# A nanobody against a winged helix-turn-helix protein

A glutamate on one helix, flanked by a leucine and a nearby lysine, marks the site on our target, a bacterial winged helix-turn-helix domain-containing protein.

Target sequence: MEKKNNDKEKLKALRQERAAYIENAREKIKTNNKLFKKIKAQIKDQAMTIPQIALEIKEPASKVLVYVSGLKKFGMAVEKEKDGDYYKYQLSSTD

Starting nanobody: DVQLQASGGGSVQAGGSLRLSCVASQNVVKTFVMGWYRQVPGSQRERVALISEHGTVLAGSVEGRFTISRDNAKNSIYLQMNNLKPEDSAVYYCRAKDYREYWGQGTQVTVSS

Numbering runs sequentially along each chain, with no antibody scheme. All structures and binding effects here come from structure prediction, not laboratory testing.

That glutamate is target Glu56. At the outset it forms salt bridges with binder Arg47 and Arg95, hydrogen-bonds to Tyr37, and touches Val33 and Leu50. Each step makes swaps in the template, the best design so far, and is compared with it.

## Step 1: Thr31 to Trp

Q: What does tryptophan do at CDR1 position 31?

A: The predicted effect is strongly negative. Thr31 hydrogen-bonds through its backbone to target Lys58, whereas the variant has no reliable placement. The bulky ring may disturb the loop.

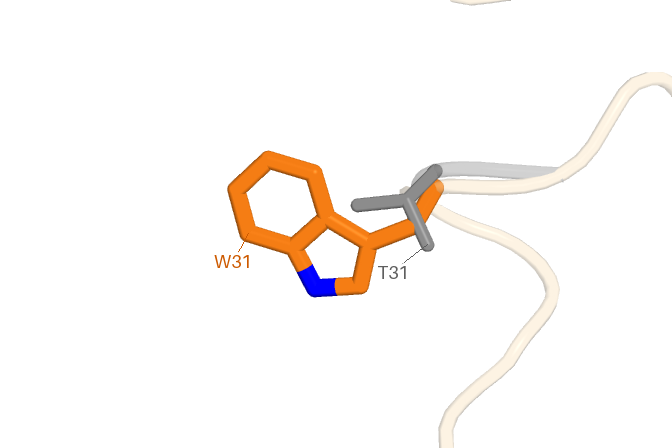
Thr31 to Trp on the template's pose (old side chain gray, new orange), with no target residue, otherwise blue, near enough to draw. Throughout, dashed lines are the polar contacts of just the one model drawn; the description keeps to bonds found in a majority of the models.

## Step 2: Arg95 to Asn

Q: And asparagine for Arg95 in CDR3?

A: This has a large negative predicted effect. Arginine pairs with target Glu56, but with asparagine no convincing complex forms. The shorter, neutral side chain probably cannot replace that salt bridge.

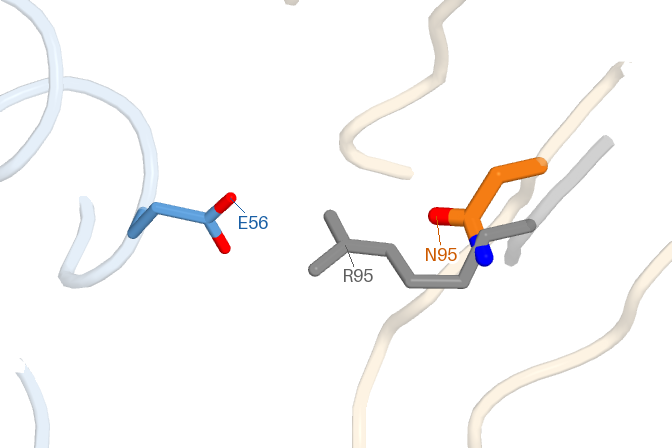
Arg95 to Asn beside target Glu56.

## Step 3: Gly55 to Ala

Q: What follows when CDR2 Gly55 becomes alanine?

A: The predicted effect is positive, and Ala55 enters the template. Both residues only graze target Leu55, and binder His54 loses contact with target Lys58, so contacts do not explain the gain. Alanine may stiffen the loop.

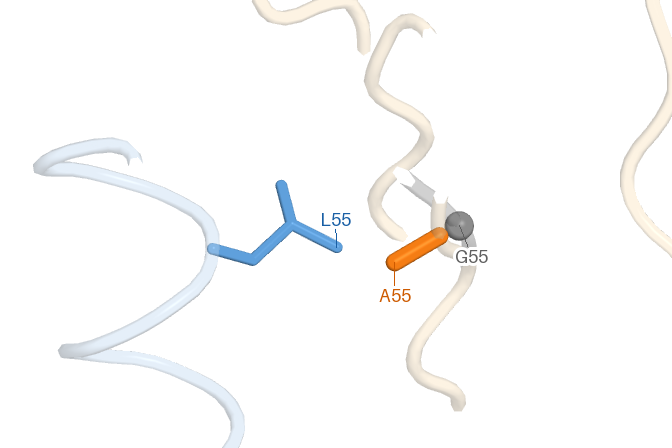
Gly55 to Ala near target Leu55.

## Step 4: Thr31 to Asn, Val33 to Ala, Leu50 to Val, Ala55 to Glu

Q: How do these CDR1 and CDR2 swaps fare together?

A: Their predicted effect is sharply negative, with no dependable pose. Binder Val33 and Leu50 both cover target Leu55 and Glu56, so shrinking them may leave gaps, though no single swap can be blamed.

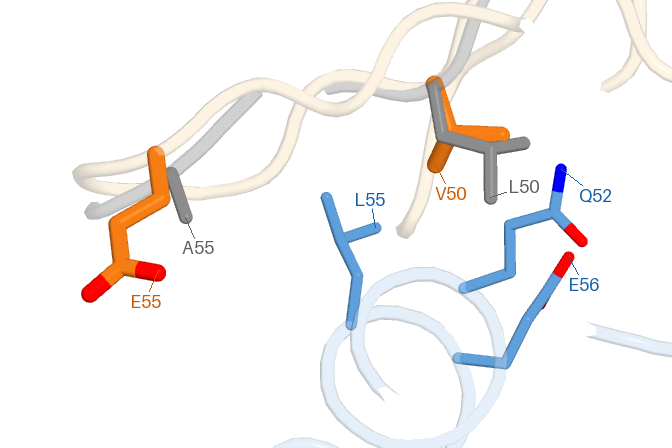
Leu50 to Val and Ala55 to Glu on the template's pose, with target Gln52, Leu55 and Glu56.

## Step 5: Leu50 to Met

Q: What about methionine at CDR2 position 50?

A: A positive effect is predicted, and Met50 is kept. Like leucine, it rests against target Gln52, Leu55 and Glu56. Its flexible, unbranched chain may fit the same surface more closely.

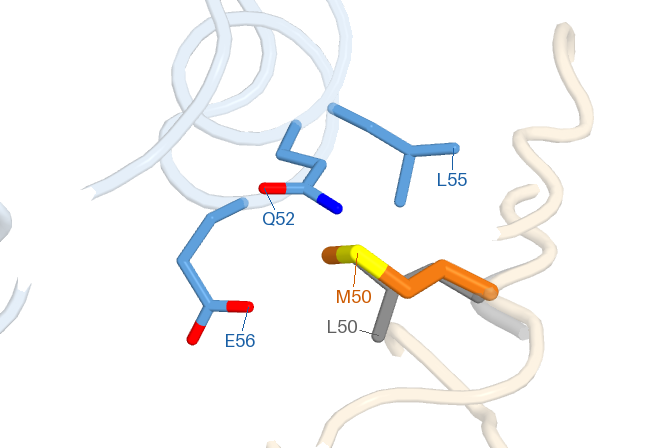
Leu50 to Met with target Gln52, Leu55 and Glu56.

## Step 6: Lys30 to Pro, Ser52 to Asn, His54 to Phe, Lys97 to Arg

Q: What comes of these swaps across all three CDRs?

A: The predicted effect is positive, and all four join the template. In CDR2, Asn52 keeps serine's contact with target Leu55 and adds a hydrogen bond to its backbone. Phe54 lies against target Lys58, which histidine was no longer holding, and binder Glu53 gains a salt bridge to that lysine.

In CDR3, Arg97 retains the salt bridge to target Glu56, adding packing and a hydrogen bond to its backbone. In CDR1, position 30 still has no lasting contact, and Val33 leaves target Leu55. The gain belongs to the group.

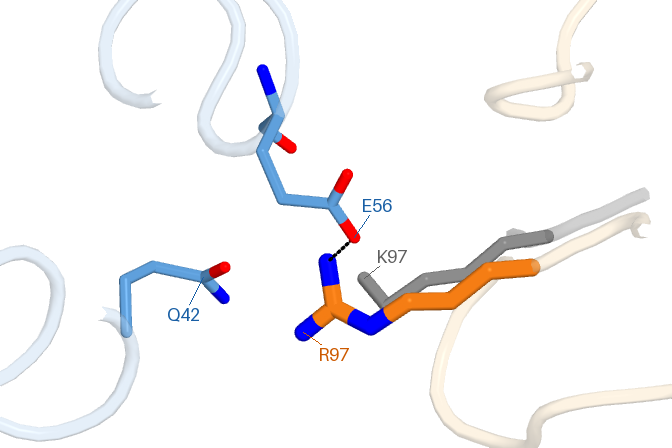
Lys97 to Arg with target Gln42 and Glu56.

## Step 7: Arg97 to Lys

Q: What if position 97 alone returns to lysine?

A: The predicted effect is about neutral, and the template stands. Lysine keeps only the salt bridge to target Glu56, suggesting that arginine's extra contacts contributed little to the previous gain.

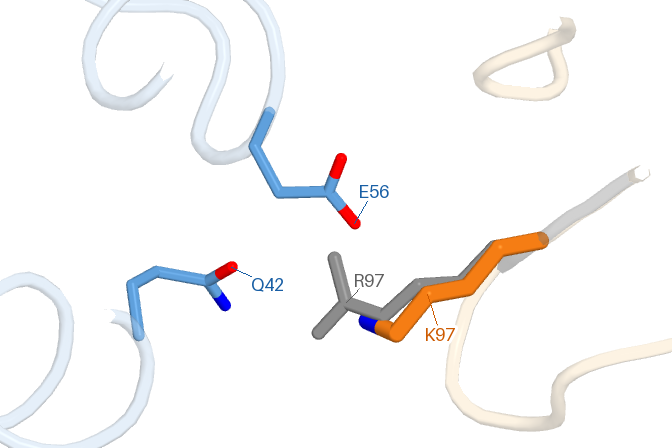
Arg97 to Lys with target Gln42 and Glu56.

## Step 8: Val57 to Ala

Q: How does alanine serve at CDR2 position 57?

A: Here the predicted effect is negative. Valine touches target Pro51 and Leu55, while alanine reaches only Pro51. Covering the leucine with nonpolar atoms appears to matter.

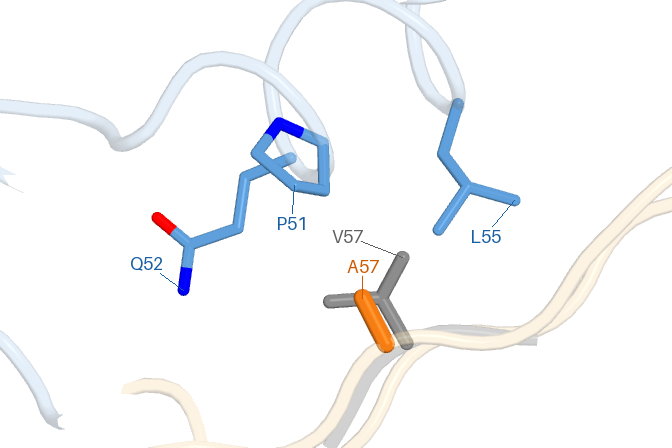
Val57 to Ala with target Pro51, Gln52 and Leu55.

## Step 9: Asn52 to Met

Q: Suppose CDR2 Asn52 becomes methionine?

A: The predicted effect is heavily negative. The nanobody docks differently, with Met52 against target Ala20, Tyr21 and Asn24. Methionine cannot donate asparagine's hydrogen bond to the target Leu55 backbone, and may be too long for the original space.

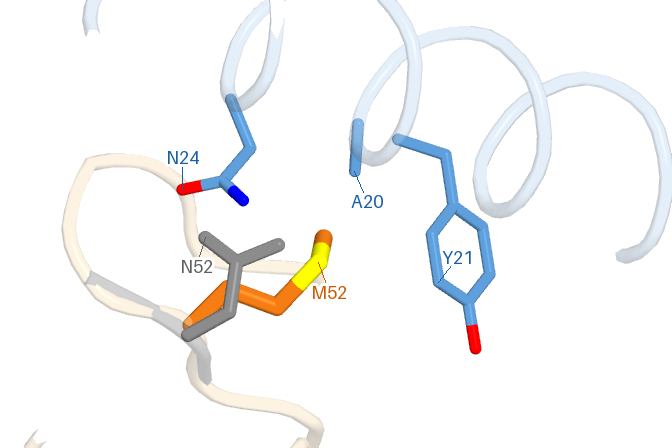
Asn52 to Met, the template laid onto the new pose, with target Ala20, Tyr21 and Asn24.

## Step 10: Val33 to Ala, Glu53 to Gln, Val57 to Glu, Arg95 to Gln

Q: Where does this set, spanning the CDRs, lead?

A: To a strongly negative predicted effect, and no trustworthy placement. It removes the charges paired with target Lys58 and Glu56, trims Val33, and puts a charge where valine met target Pro51 and Leu55. Any of these could contribute.

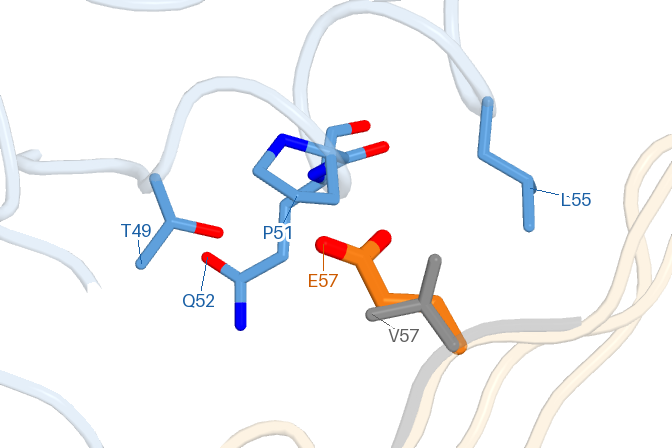
Val57 to Glu on the template's pose, with target Pro51, Gln52 and Leu55.

## Step 11: Val33 to Pro, Phe54 to Arg, Ala55 to Ile, Arg95 to Lys

Q: What is the result of this combination?

A: A large negative effect is predicted, with the docking uncertain. Binder Arg54 might repel target Lys58, and Pro33 might distort the backbone near target Glu56. Lys95 preserves the charge, but cannot be judged in this company.

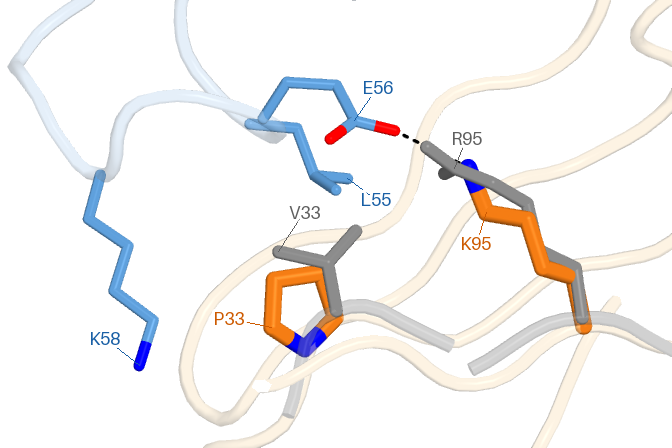
Val33 to Pro and Arg95 to Lys with target Leu55, Glu56 and Lys58.

## Step 12: Asn52 to Arg

Q: How does arginine behave at position 52?

A: Its predicted effect is severely negative, leaving no credible pose. Arginine can donate hydrogen bonds, yet fares badly like methionine, while serine was accommodated earlier. Space beside target Leu55 is probably limited.

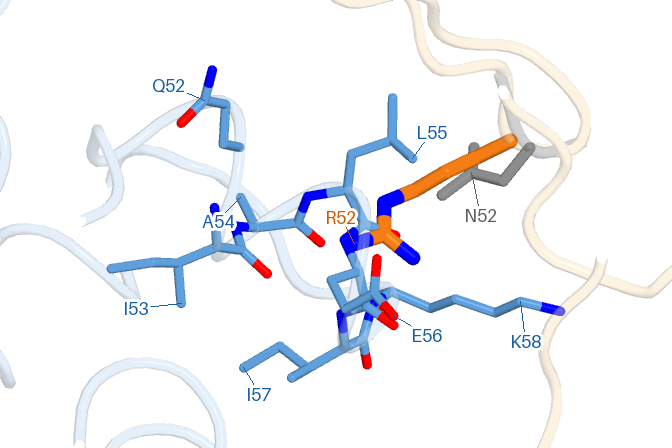
Asn52 to Arg on the template's pose, with target residues Gln52 through Lys58.

## Step 13: Phe32 to Tyr

Q: What does a hydroxyl on CDR1 Phe32 do?

A: The predicted effect is essentially nil, so phenylalanine stays. Neither ring engages the target consistently, which likely leaves the hydroxyl without a partner there.

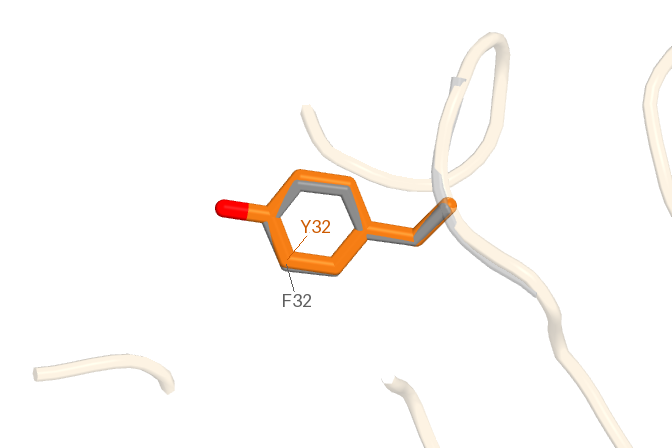
Phe32 to Tyr, with no target residue near enough to draw.

## Step 14: Val33 to Ser

Q: And serine at neighboring position 33?

A: The swap has a negative predicted effect. Valine's packing against target Glu56 gives way to a hydrogen bond. That bond apparently does not repay the lost nonpolar contact.

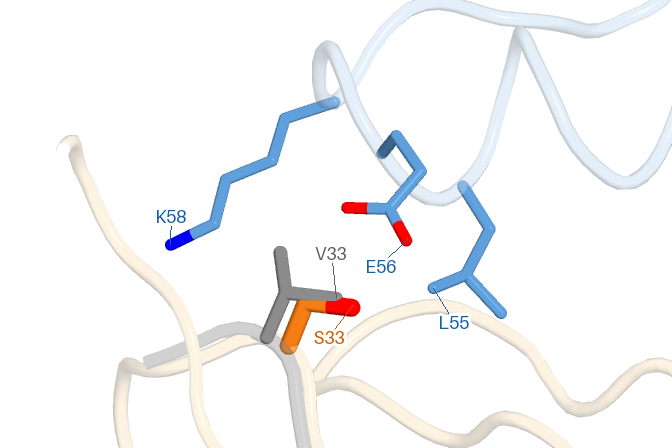
Val33 to Ser with target Leu55, Glu56 and Lys58.

## Step 15: Thr31 to Gln, Met50 to Arg, Ile51 to Lys, Phe54 to Ile

Q: How does the template respond to these CDR1 and CDR2 swaps?

A: The predicted effect is deeply negative, and no clear pose emerges. Charges replace nonpolar residues near target Leu55, and the ring against target Lys58 disappears. Their separate costs are unknown.

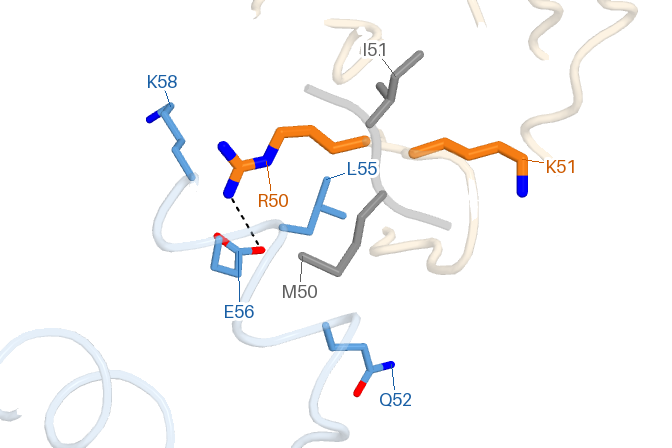
Met50 to Arg and Ile51 to Lys with target Gln52, Leu55, Glu56 and Lys58.

## Step 16: Phe54 to Leu, Ala55 to Gly, Arg95 to Thr, Arg97 to Lys

Q: What happens when CDR2 and CDR3 change this way?

A: Prediction gives a large negative effect. Leu54 still meets target Lys58, but Thr95 holds nothing steadily and Lys97 merely touches target Glu56, so neither forms a salt bridge. Binder Arg47 also leaves target Met48. Losing Arg95 is a plausible cause, given step 2, though Gly55 undoes an earlier gain too.

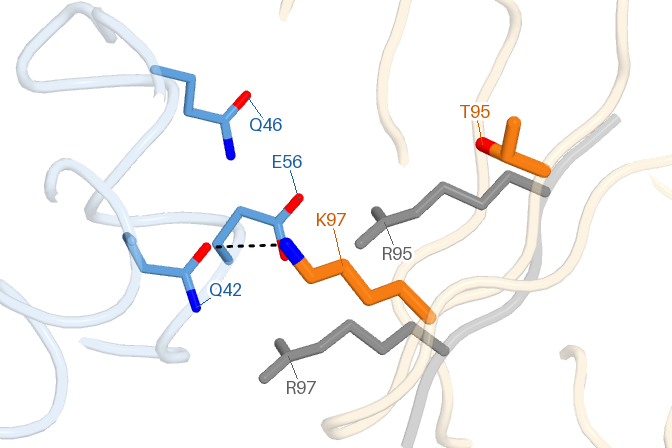
Arg97 to Lys and Arg95 to Thr with target Gln42, Gln46 and Glu56.

## Step 17: Phe32 to Leu, Asn52 to Ser, Glu53 to Ser, Ala59 to Lys

Q: What about this group, mostly in CDR2?

A: The predicted effect is strongly negative, with no settled placement. The serines give up the amide bonded to the target Leu55 backbone and the charge paired with target Lys58. The other swaps may share responsibility.

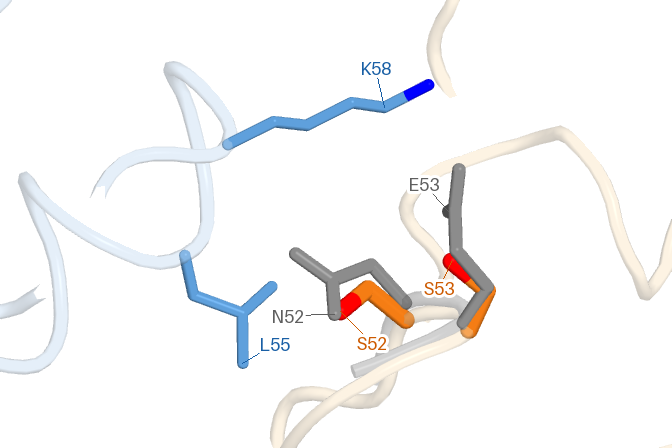
Asn52 to Ser and Glu53 to Ser with target Leu55 and Lys58.

## Step 18: Arg97 to Asn

Q: What does asparagine do at CDR3 position 97?

A: Little change is predicted, and Arg97 remains. Asparagine hydrogen-bonds to target Glu56 in place of the salt bridge, so charge seems dispensable here while Arg95 is present.

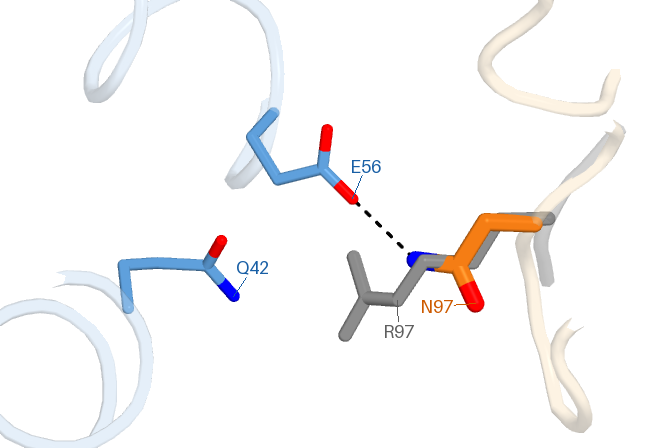
Arg97 to Asn with target Gln42 and Glu56.

## Step 19: Arg97 to Gly

Q: And glycine at that position?

A: The predicted effect is negative. Glycine makes no sustained contact, whereas arginine, lysine and asparagine all reach target Glu56. A polar side chain seems useful, though glycine may also loosen the loop.

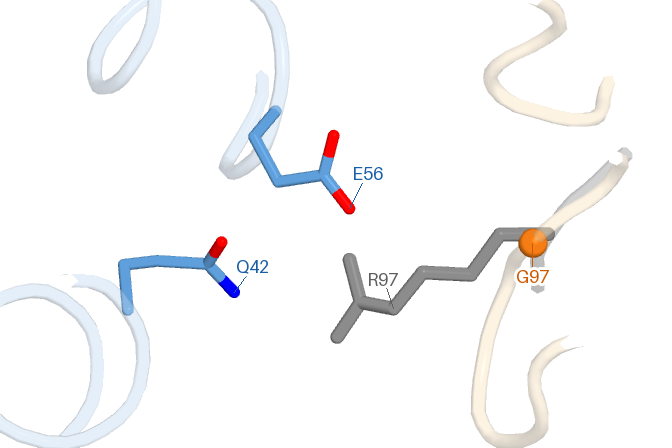
Arg97 to Gly with target Gln42 and Glu56.

## What this target wants

The best design is the template from step 6, carrying Pro30, Met50, Asn52, Phe54, Ala55 and Arg97. Its predicted binding is far better than the starting nanobody's, with moderate confidence in the interface.

Final nanobody: DVQLQASGGGSVQAGGSLRLSCVASQNVVPTFVMGWYRQVPGSQRERVAMINEFATVLAGSVEGRFTISRDNAKNSIYLQMNNLKPEDSAVYYCRARDYREYWGQGTQVTVSS

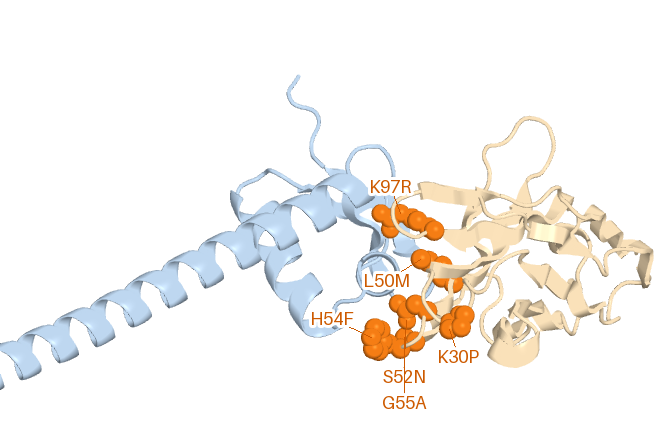
The final complex, target pale blue and binder pale orange, with side chains that differ from the start as orange spheres.

Around target Glu56, the predictions favor binder Arg95 for a salt bridge, nonpolar Val33 for packing, and a hydrogen-bond donor at 97, charged or not. Around target Leu55, they favor Met50, Val57 and a compact polar residue at 52, with alanine over glycine at binder position 55.

Target Lys58 meets binder Glu53, Phe54 and the Thr31 backbone, although the first two were never swapped alone. Framework Arg47 and Gly60 add untested contacts with target Gln46 and Asp83, respectively.

The predictions disfavor tryptophan at binder position 31, long side chains at 52, smaller ones at 33 or 57, glycine at 97, and giving up Arg95.